# Design review: a minibinder for a KTSC domain-containing protein

The target is a KTSC domain-containing protein from unclassified Candidatus Hydrogenedentes.

Target sequence: MKTTAMASLKRITSAQMEAEHQALLRAFVYDAEGNTLTLHIRYPYEVDLDTIQTPSDLLGQVHHLSMKAWMTNVHLHFFIQRVCEIKEWNIYR

Starting binder sequence: HIEVEALALDQEPDGSLKLLIPKEVASLSEEDQKEIAEQIVAEVRKEFPDVTFDFSAGELFAILKAAGAGKGVPERIYSGKPYLEITFKAKNQ

Here is the predicted structure of the unmutated complex.
Amino acid sequence: MKTTAMASLKRITSAQMEAEHQALLRAFVYDAEGNTLTLHIRYPYEVDLDTIQTPSDLLGQVHHLSMKAWMTNVHLHFFIQRVCEIKEWNIYR
Amino acid sequence: HIEVEALALDQEPDGSLKLLIPKEVASLSEEDQKEIAEQIVAEVRKEFPDVTFDFSAGELFAILKAAGAGKGVPERIYSGKPYLEITFKAKNQ
């Protein structure tokens, strides 16, 4: 008998989830004139969206950002969502 | 050696409970899904001792199995991870 799966439960509130979403919105500043997205995670990190022309370019940026010591899963996921939203790409949920 | 953390959201005004279960559970074996369902139900009962919910470990297992078969189980992203969103009704007043 090999039951290798373990489950735990944590309580969270809808207010906590909304506050986290609003914090993400504030941390990702889009400048339409310069077409830049600045990530305020640990320090301002600017991404030039003109360097992202294709979904393949986005994958390269995601890989590069994933290697940063300060990057988190939640911020990386949001980065992809924001870029796809700005580019009007329907390739990510 | 699979560890799964489910999230319990605040009860809705109608008394229902929403559970967020990591989507990866849908890809596990039926044996692991059943064990995870049993553990989650036990944890829910421990966390909400004053409430009787209209569900069982068998019902939760059936939902996880359906999600693995591609049935349309609601999903939600939280902290950069996909979760199955499962709603259970409370029977206590």
């Amino acid at each position: 008998m090999k039951t290798t799966a373990m489950a735990s439960l944590k309580r969270i509130t809808s207010a906590q989830m909304e506050a986290e979403h609003q914090a993400l919105l504030r941390a990702f500043v889009y400048d339409a004139e310069g077409n830049t997205l600045t990530l305020h995670i640990r320090y301002p990190y600017e991404v030039d969206l003109d360097t992202i022309q294709t979904p393949s370019d986005l994958l390269g940026q995601v890989h590069h950002l994933s290697m940063k010591a300060w990057m988190t899963n939640v911020h990386l996921h949001f980065f992809i969502q924001r870029v796809c939203e700005i580019k009007e790409w329907n390739i990510y949920r | 050696h699979i560890e799964v953390e489910a999230l319990a959201l605040d009860q809705e005004p109608d008394g229902s409970l929403k559970l967020l279960i990591p989507k990866e559970v849908a890809s596990l074996s039926e044996e692991d899904q059943k064990e995870i369902a049993e553990q989650i139900v036990a944890e829910v009962r421990k966390e909400f001792p004053d409430v009787t919910f209209d569900f069982s470990a068998g019902e939760l297992f059936a939902i996880l199995k359906a999600a693995g078969a591609g049935k349309g189980v609601p999903e939600r992203i939280y902290s950069g991870k996909p979760y199955l969103e499962i709603t259970f009704k409370a029977k206590n007043q």

Every structure and binding outcome here is computed, and none has been measured.

## The binder's third strand and the target's helices

Under the binder replacements E47M/G72P/R76F/Y78F, predicted affinity for the target goes up. In the binder's third strand, Phe76 keeps the arginine's contact with target Met17 and adds Glu20. Binder Phe78 gives up a hydrogen bond to target Glu20 but lies against Ile12, Gln16 and Glu20. Met47, in the binder's second helix, adds target Lys10, while the binder's loop residue Pro72 makes no lasting contact. Broader nonpolar packing may explain the gain, though no replacement is isolated. This candidate becomes the parent sequence.

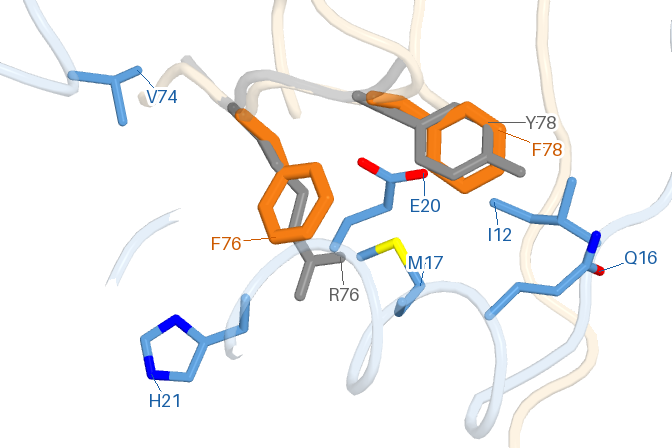
Y78F and R76F near target Ile12, Met17 and Glu20, with the old binder laid onto the new pose, old side chains gray, new ones orange and target residues blue. Each close-up shows one of several predicted models, with close polar atoms joined by dashes; only those that persist from model to model count as bonds in the text.

Variant A6Q/L7D/E75Q/S79N shows a large loss in predicted affinity. In the parent sequence, binder Ala6 pairs with the target's backbone and Leu7 rests on target Lys10 and Ile12, while binder Glu75 and Ser79 hydrogen-bond to target Asn73 and Glu20, respectively. The candidate cannot be placed reliably, so its contacts are unknown. A charged aspartate beside target Ile12 is one plausible liability.

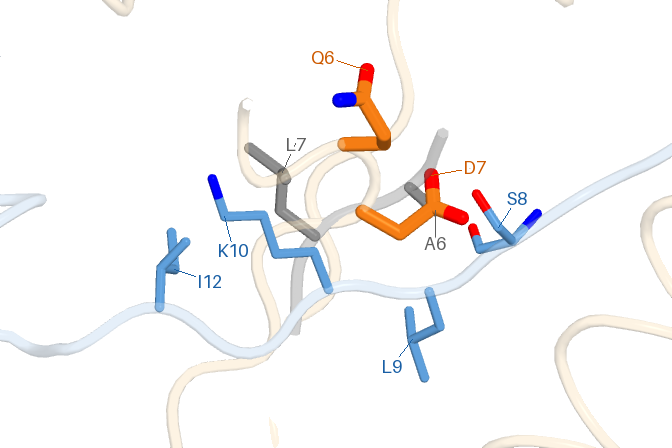
A6Q and L7D laid onto the earlier pose, beside target Ser8, Leu9, Lys10 and Ile12.

## The paired strands and the flanking helix

For V4W/Q39F/I77F, the predicted effect on binding is strongly unfavorable. Binder Val4 had paired with target Met6 and Ser8, and binder Ile77 had met target Val74 and His75. Gln39, in the binder's second helix, had hydrogen-bonded to the backbone of target Ala5 and Ala7, which a phenylalanine side chain cannot do. That loss may matter, but no dependable complex emerges to confirm it.

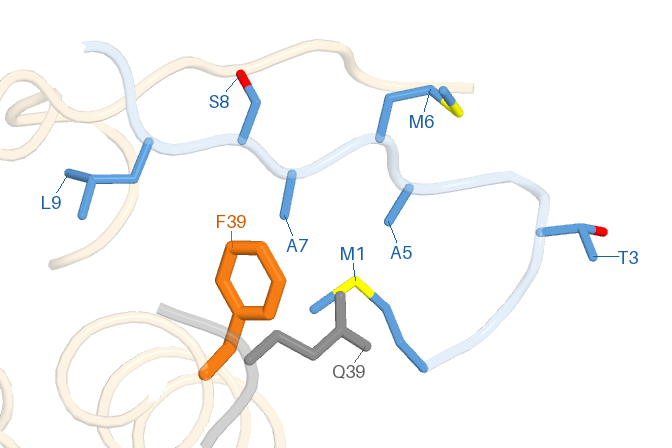
Q39F with nearby target residues, including Ala5, Met6 and Ala7.

Under H1D/V4F/S79G, computed affinity rises sharply. Binder Phe4 keeps valine's backbone bonds to target Met6 and Ser8, binder Gly79 keeps serine's backbone bond to target Glu20, and the binder's first residue still only grazes the target. Elsewhere, binder Ile36 gains target Met6 and Ala7. The larger ring may help seat the binder's helix beside the paired strands, but these modest contact changes do not explain so large a gain. All three replacements enter the parent sequence.

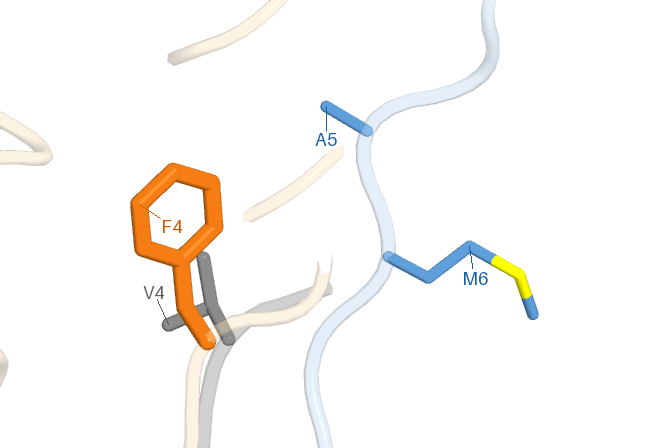
V4F beside target Ala5 and Met6.

Variant F4V/E75K/P82L gives a loss in modelled affinity. Binder Val4 retains the backbone pairing, but Ile36 loses target Met6, consistent with a supporting role for the ring. Binder Lys75 meets target His77 in place of glutamate's hydrogen bond to Asn73. Leu82, in the binder's fourth strand, newly reaches target Asn73, Val74 and His77, yet the added contacts do not compensate. The parent sequence stands.

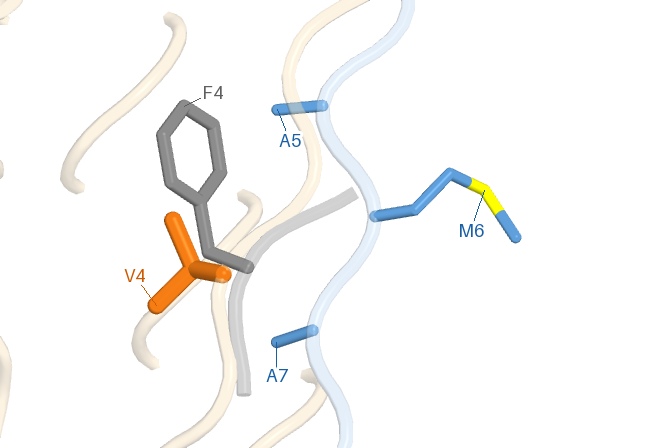
F4V beside target Ala5, Met6 and Ala7.

The computed effect of D1H/I2Q/K23M/I36W is very unfavorable for binding. Binder Ile36 had covered target Ala5, Met6 and Ala7, whereas tryptophan meets only Ala7, suggesting that its bulk fits this stretch poorly. Binder Gln2 keeps the backbone bonds but loses target Thr3, and binder Met23 loses lysine's faint contact with target Asn73. Closer contact between binder His1 and target Met6 does not make up the difference.

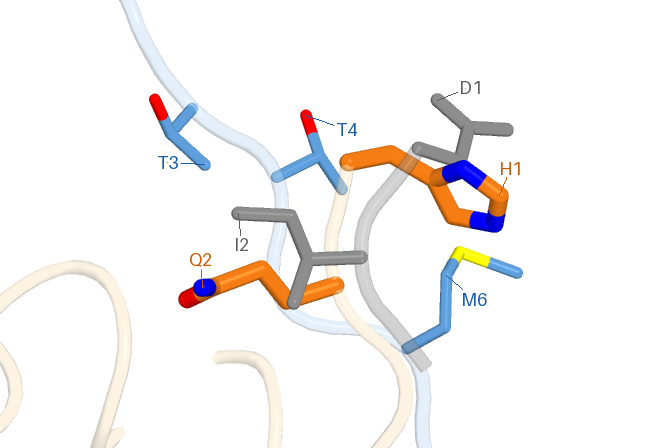
I2Q and D1H alongside target Thr3, Thr4 and Met6.

Under A6D/L9I/D10Y/M47F, expected affinity falls steeply, and the binder's placement becomes uncertain. Tyrosine cannot keep binder Asp10's salt bridge to target Arg11. Binder Leu9 had followed target Ile12 through Ser14, and binder Met47 had covered target Leu9 through Arg11. Aspartate is also a poor strand former, so it may weaken the pairing that binder Ala6 makes with target Ser8 and Lys10. These possible causes cannot be separated.

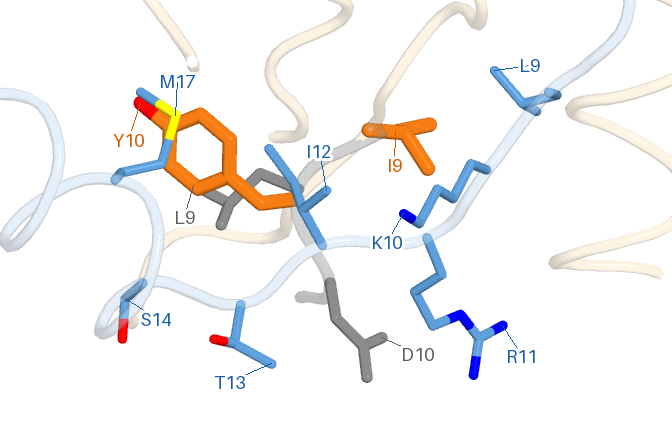
L9I and D10Y laid onto the earlier pose, near target Arg11, Ile12, Thr13 and Ser14.

Variant I2Y/I36Y/E75Y brings a large loss in computed affinity, with no trustworthy bound arrangement. Binder Ile2 and Ile36 had fitted along the target between Thr3 and Ala7, and binder Glu75 had bonded to target Asn73. Tyrosine rings may be too bulky for one or more of these sites.

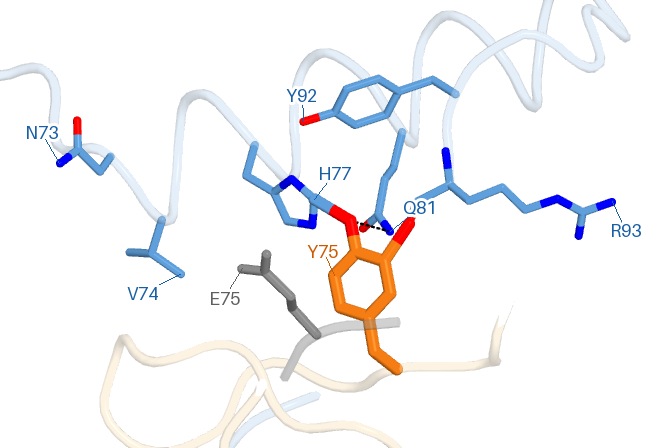
E75Y with target residues including Asn73, Val74 and His77.

## The surface around target Ile12 and Met17

For L9M/K23H/F76K, the modelled effect on binding is strongly unfavorable. Binder Met9 keeps target Ile12 but exchanges Thr13 and Ser14 for Met17. Binder Lys76 retains target Met17 and loses Glu20, despite their opposite charges. Binder His23 and Glu75 both end up out of contact with target Asn73. A looser hold by the third strand is a reasonable inference.

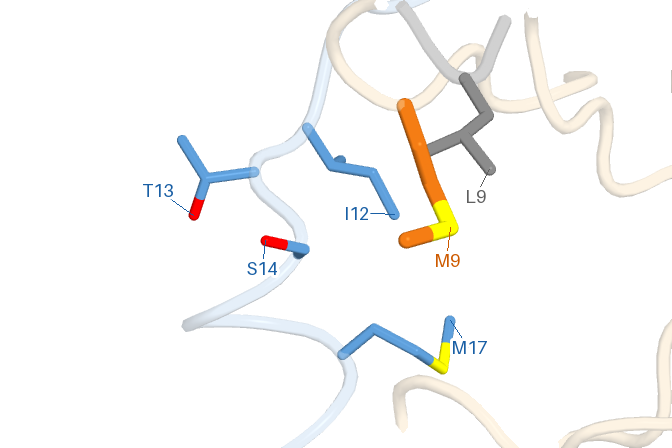
L9M beside target Ile12, Thr13, Ser14 and Met17.

Under D10Q/Q39L/F78W, predicted affinity drops a long way. Binder Gln10 lacks the salt bridge to target Arg11, and binder Trp78 leaves target Ile12 and Gln16 for Met17 while keeping Glu20. Binder Leu39 merely brushes target Met6 and Ala7, without glutamine's hydrogen bonds. As with Q39F, a nonpolar side chain may be a poor partner for exposed target backbone.

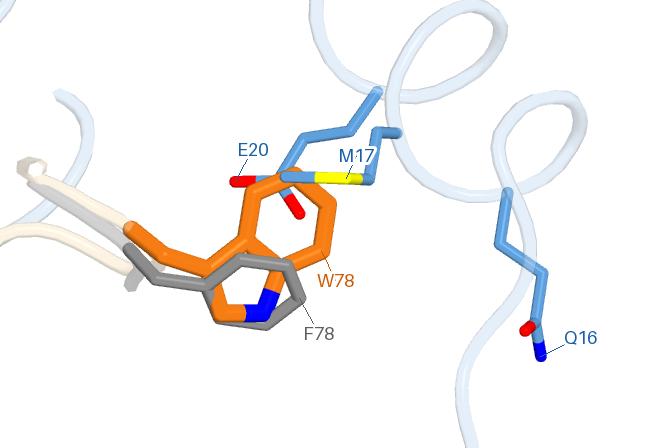
F78W near target Gln16, Met17 and Glu20, with the old binder laid onto the new pose.

Variant I2L/E35H/F76I shows a large loss in expected affinity. Binder Leu2 preserves the backbone pairing but loses target Thr3, and binder His35 remains as peripheral as the glutamate was. Binder Ile76 reaches target Met17 but not Glu20, as lysine did, suggesting that the phenyl ring spans that pair better. The unchanged binder Gln39 also loses its bond to target Ala5.

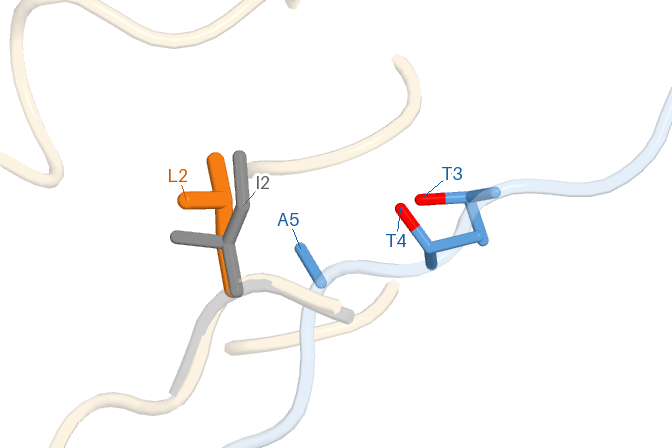
I2L beside target Thr3, Thr4 and Ala5.

The predicted effect of E5D/L9Y/E75R is very unfavorable for binding, and no reliable complex results. Binder Glu5 had leaned on target Lys10, binder Leu9 on target Ile12 through Ser14, and binder Glu75 on target Asn73. An aspartate within the strand, a bulky ring near its end or the reversed charge at position 75 could each contribute.

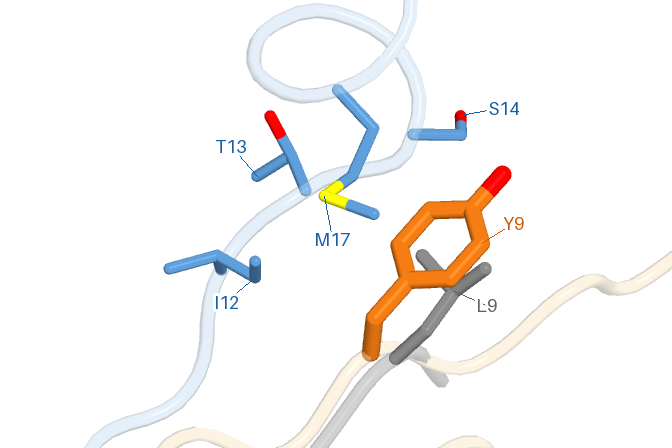
L9Y beside target Ile12, Thr13, Ser14 and Met17.

Under E5K/L9K/D10Q, modelled affinity goes up. Binder Lys9 keeps target Ile12 and Ser14, trades Thr13 for Met17, and adds a hydrogen bond to Ser14. Its hydrocarbon stem and polar tip appear to suit this mixed surface. Binder Lys5 leaves target Lys10 and only skims Ser8, to which binder Glu3 now bonds. Binder Gln10 has no persistent contact, so the salt bridge to target Arg11 is dispensable in this combination. All three replacements pass into the parent sequence.

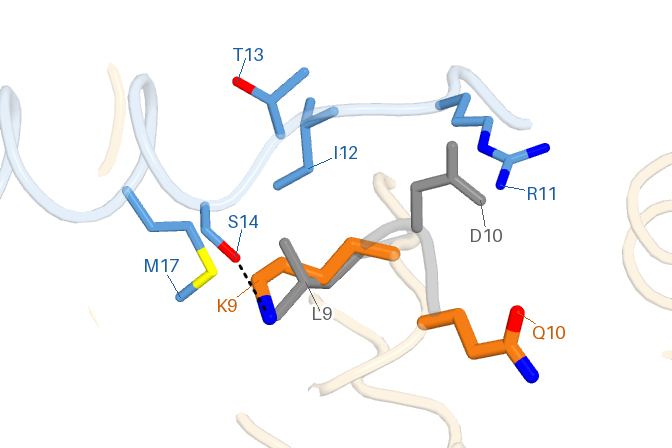
L9K and D10Q near target Arg11, Ile12, Thr13, Ser14 and Met17.

Variant K9L/Q10D/E75K gives a large loss in predicted affinity and cannot be positioned with confidence. It removes the binder side chains that bond to target Ser14 and Asn73. Binder Leu9 and Asp10 were compatible with a defined complex earlier, as was Lys75, so the severity may depend on their combination with Lys5.

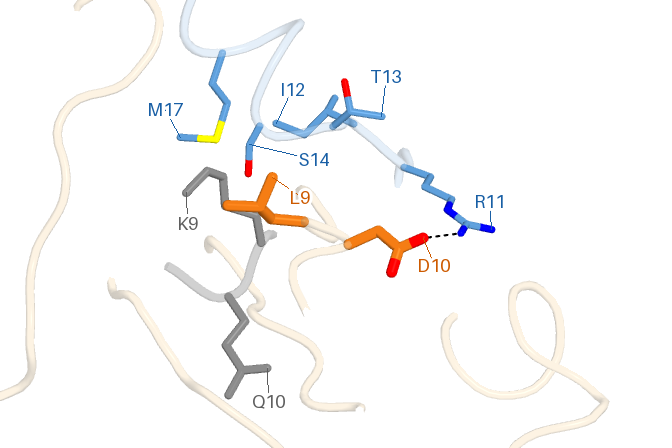
K9L and Q10D near target Arg11, Ile12, Thr13, Ser14 and Met17.

## The target strand from Ser8 to Arg11

For L7M/K18R/M47F/F76E, the computed effect on binding is strongly unfavorable, and the new contacts are unresolved. Binder Leu7 and Met47 had between them covered target Leu9 through Ile12, while binder Lys18 and Phe76 shared target Met17. A rigid ring may follow the target strand less well than methionine, and binder Glu76 could repel target Glu20.

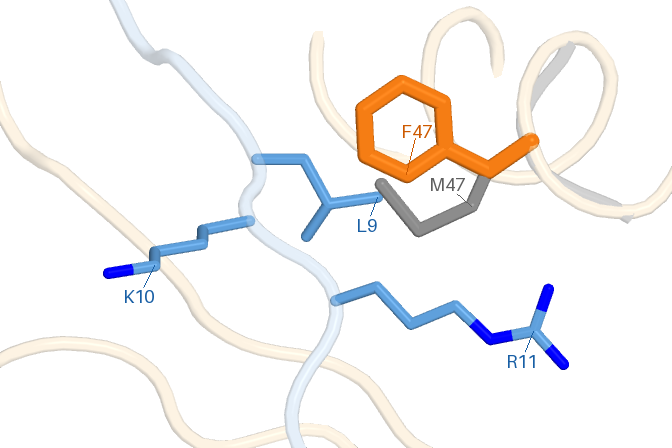
M47F laid onto the earlier pose, beside target Leu9, Lys10 and Arg11.

Under E3D/K23Q/M47Q, expected affinity goes down sharply, leaving no credible placement. Shortening binder Glu3 may put target Ser8 out of reach, and glutamine at binder position 47 offers target Leu9 a more polar partner than methionine does. Binder Lys23 had only a glancing contact with target Asn73.

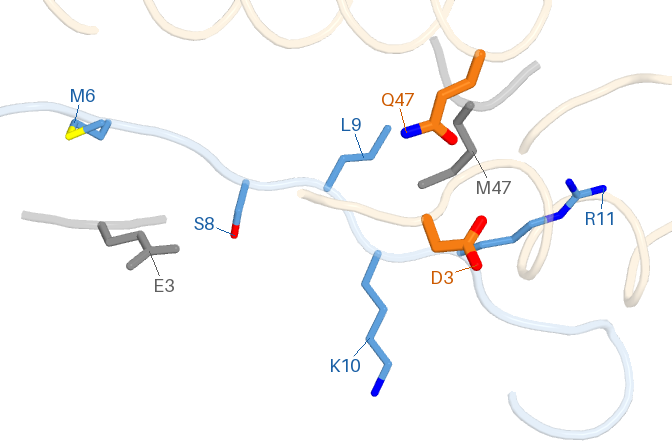
M47Q and E3D laid onto the earlier pose, near target Met6, Ser8, Leu9, Lys10 and Arg11.

Variant F4Y/L19D/E43D shows a large loss in modelled affinity, and its bound geometry is uncertain. Binder Phe4 had paired with target Met6 and Ser8. Binder Glu43 had rested against target Leu9, which binder Leu19 scarcely reached. Putting a charge in place of that second-strand leucine may disturb the binder's own fold more than any direct contact.

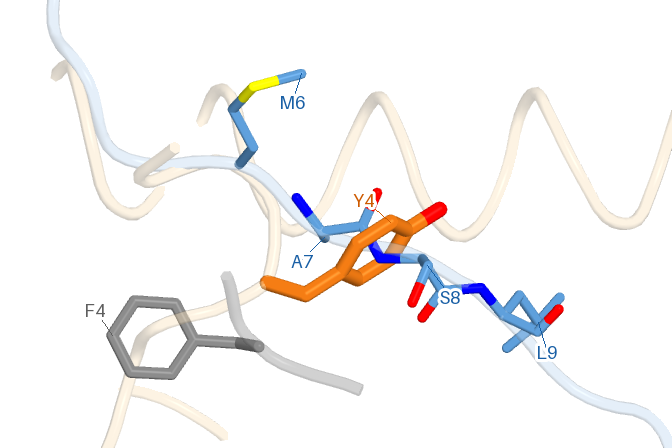
F4Y laid onto the earlier pose, beside target Met6, Ala7, Ser8 and Leu9.

The predicted effect of K5R/A6E/L19I/F76Y is very unfavorable for binding, again without a dependable complex. Binder Lys5 and Leu19 had made only marginal contacts, whereas Ala6 sat within the strand pairing and Phe76 spanned target Met17 and Glu20. Like glutamine and aspartate, glutamate may crowd binder position 6, though none is tested alone. The parent sequence is retained.

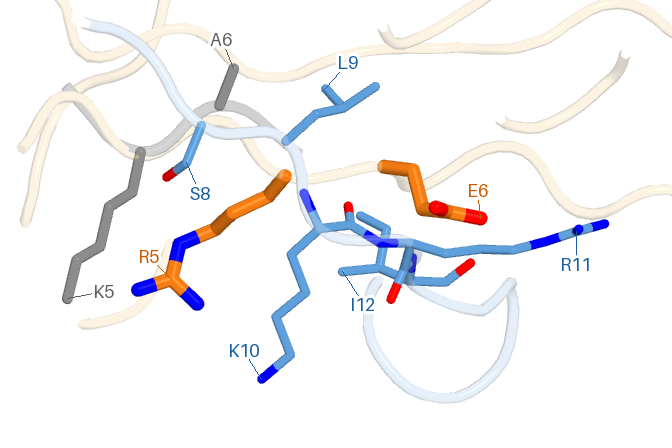
A6E and K5R laid onto the earlier pose, along target Ser8 through Ile12.

## The interface as a whole

The best design carries H1D/V4F/E5K/L9K/D10Q/E47M/G72P/R76F/Y78F/S79G. It is predicted to bind far better than the starting binder, and its interface is modelled with confidence.

Final binder sequence: DIEFKALAKQQEPDGSLKLLIPKEVASLSEEDQKEIAEQIVAEVRKMFPDVTFDFSAGELFAILKAAGAGKPVPEFIFGGKPYLEITFKAKNQ

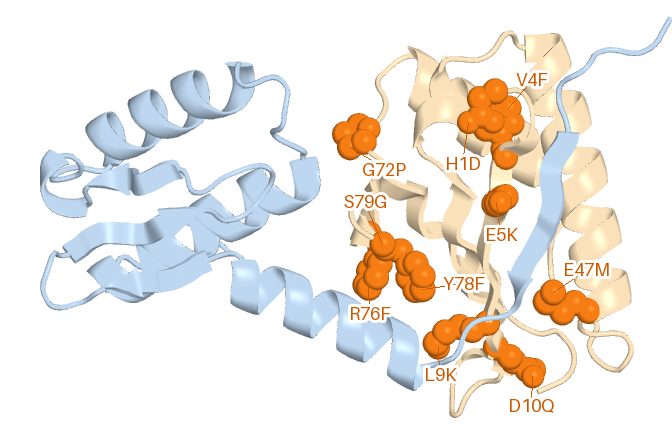
The whole final complex, with the target pale blue, the binder pale orange and side chains that differ from the start as orange spheres.

The predictions favor a binder that pairs its backbone, at positions 2, 4, 6 and 8, with target Met6 through Ile12. Along that binder strand they favor isoleucine at 2, phenylalanine at 4, a small alanine at 6, leucine at 7 and a lysine at 9 that reaches target Ser14. In the binder's flanking helix, they favor aliphatic Ile36, hydrogen-bonding Gln39 and flexible, nonpolar Met47. In its third strand, they favor Phe76 and Phe78 against the target helix bearing Met17 and Glu20, with binder Glu75 and Ile77 engaging target Asn73 through His75.

The predictions disfavor candidates with larger polar residues at binder position 6, aromatics at 36 or 47, nonpolar residues at 39, or any tested replacement of Glu75 or Phe76. Because the replacements come in groups, these preferences describe combinations, and each single-residue lesson remains an inference.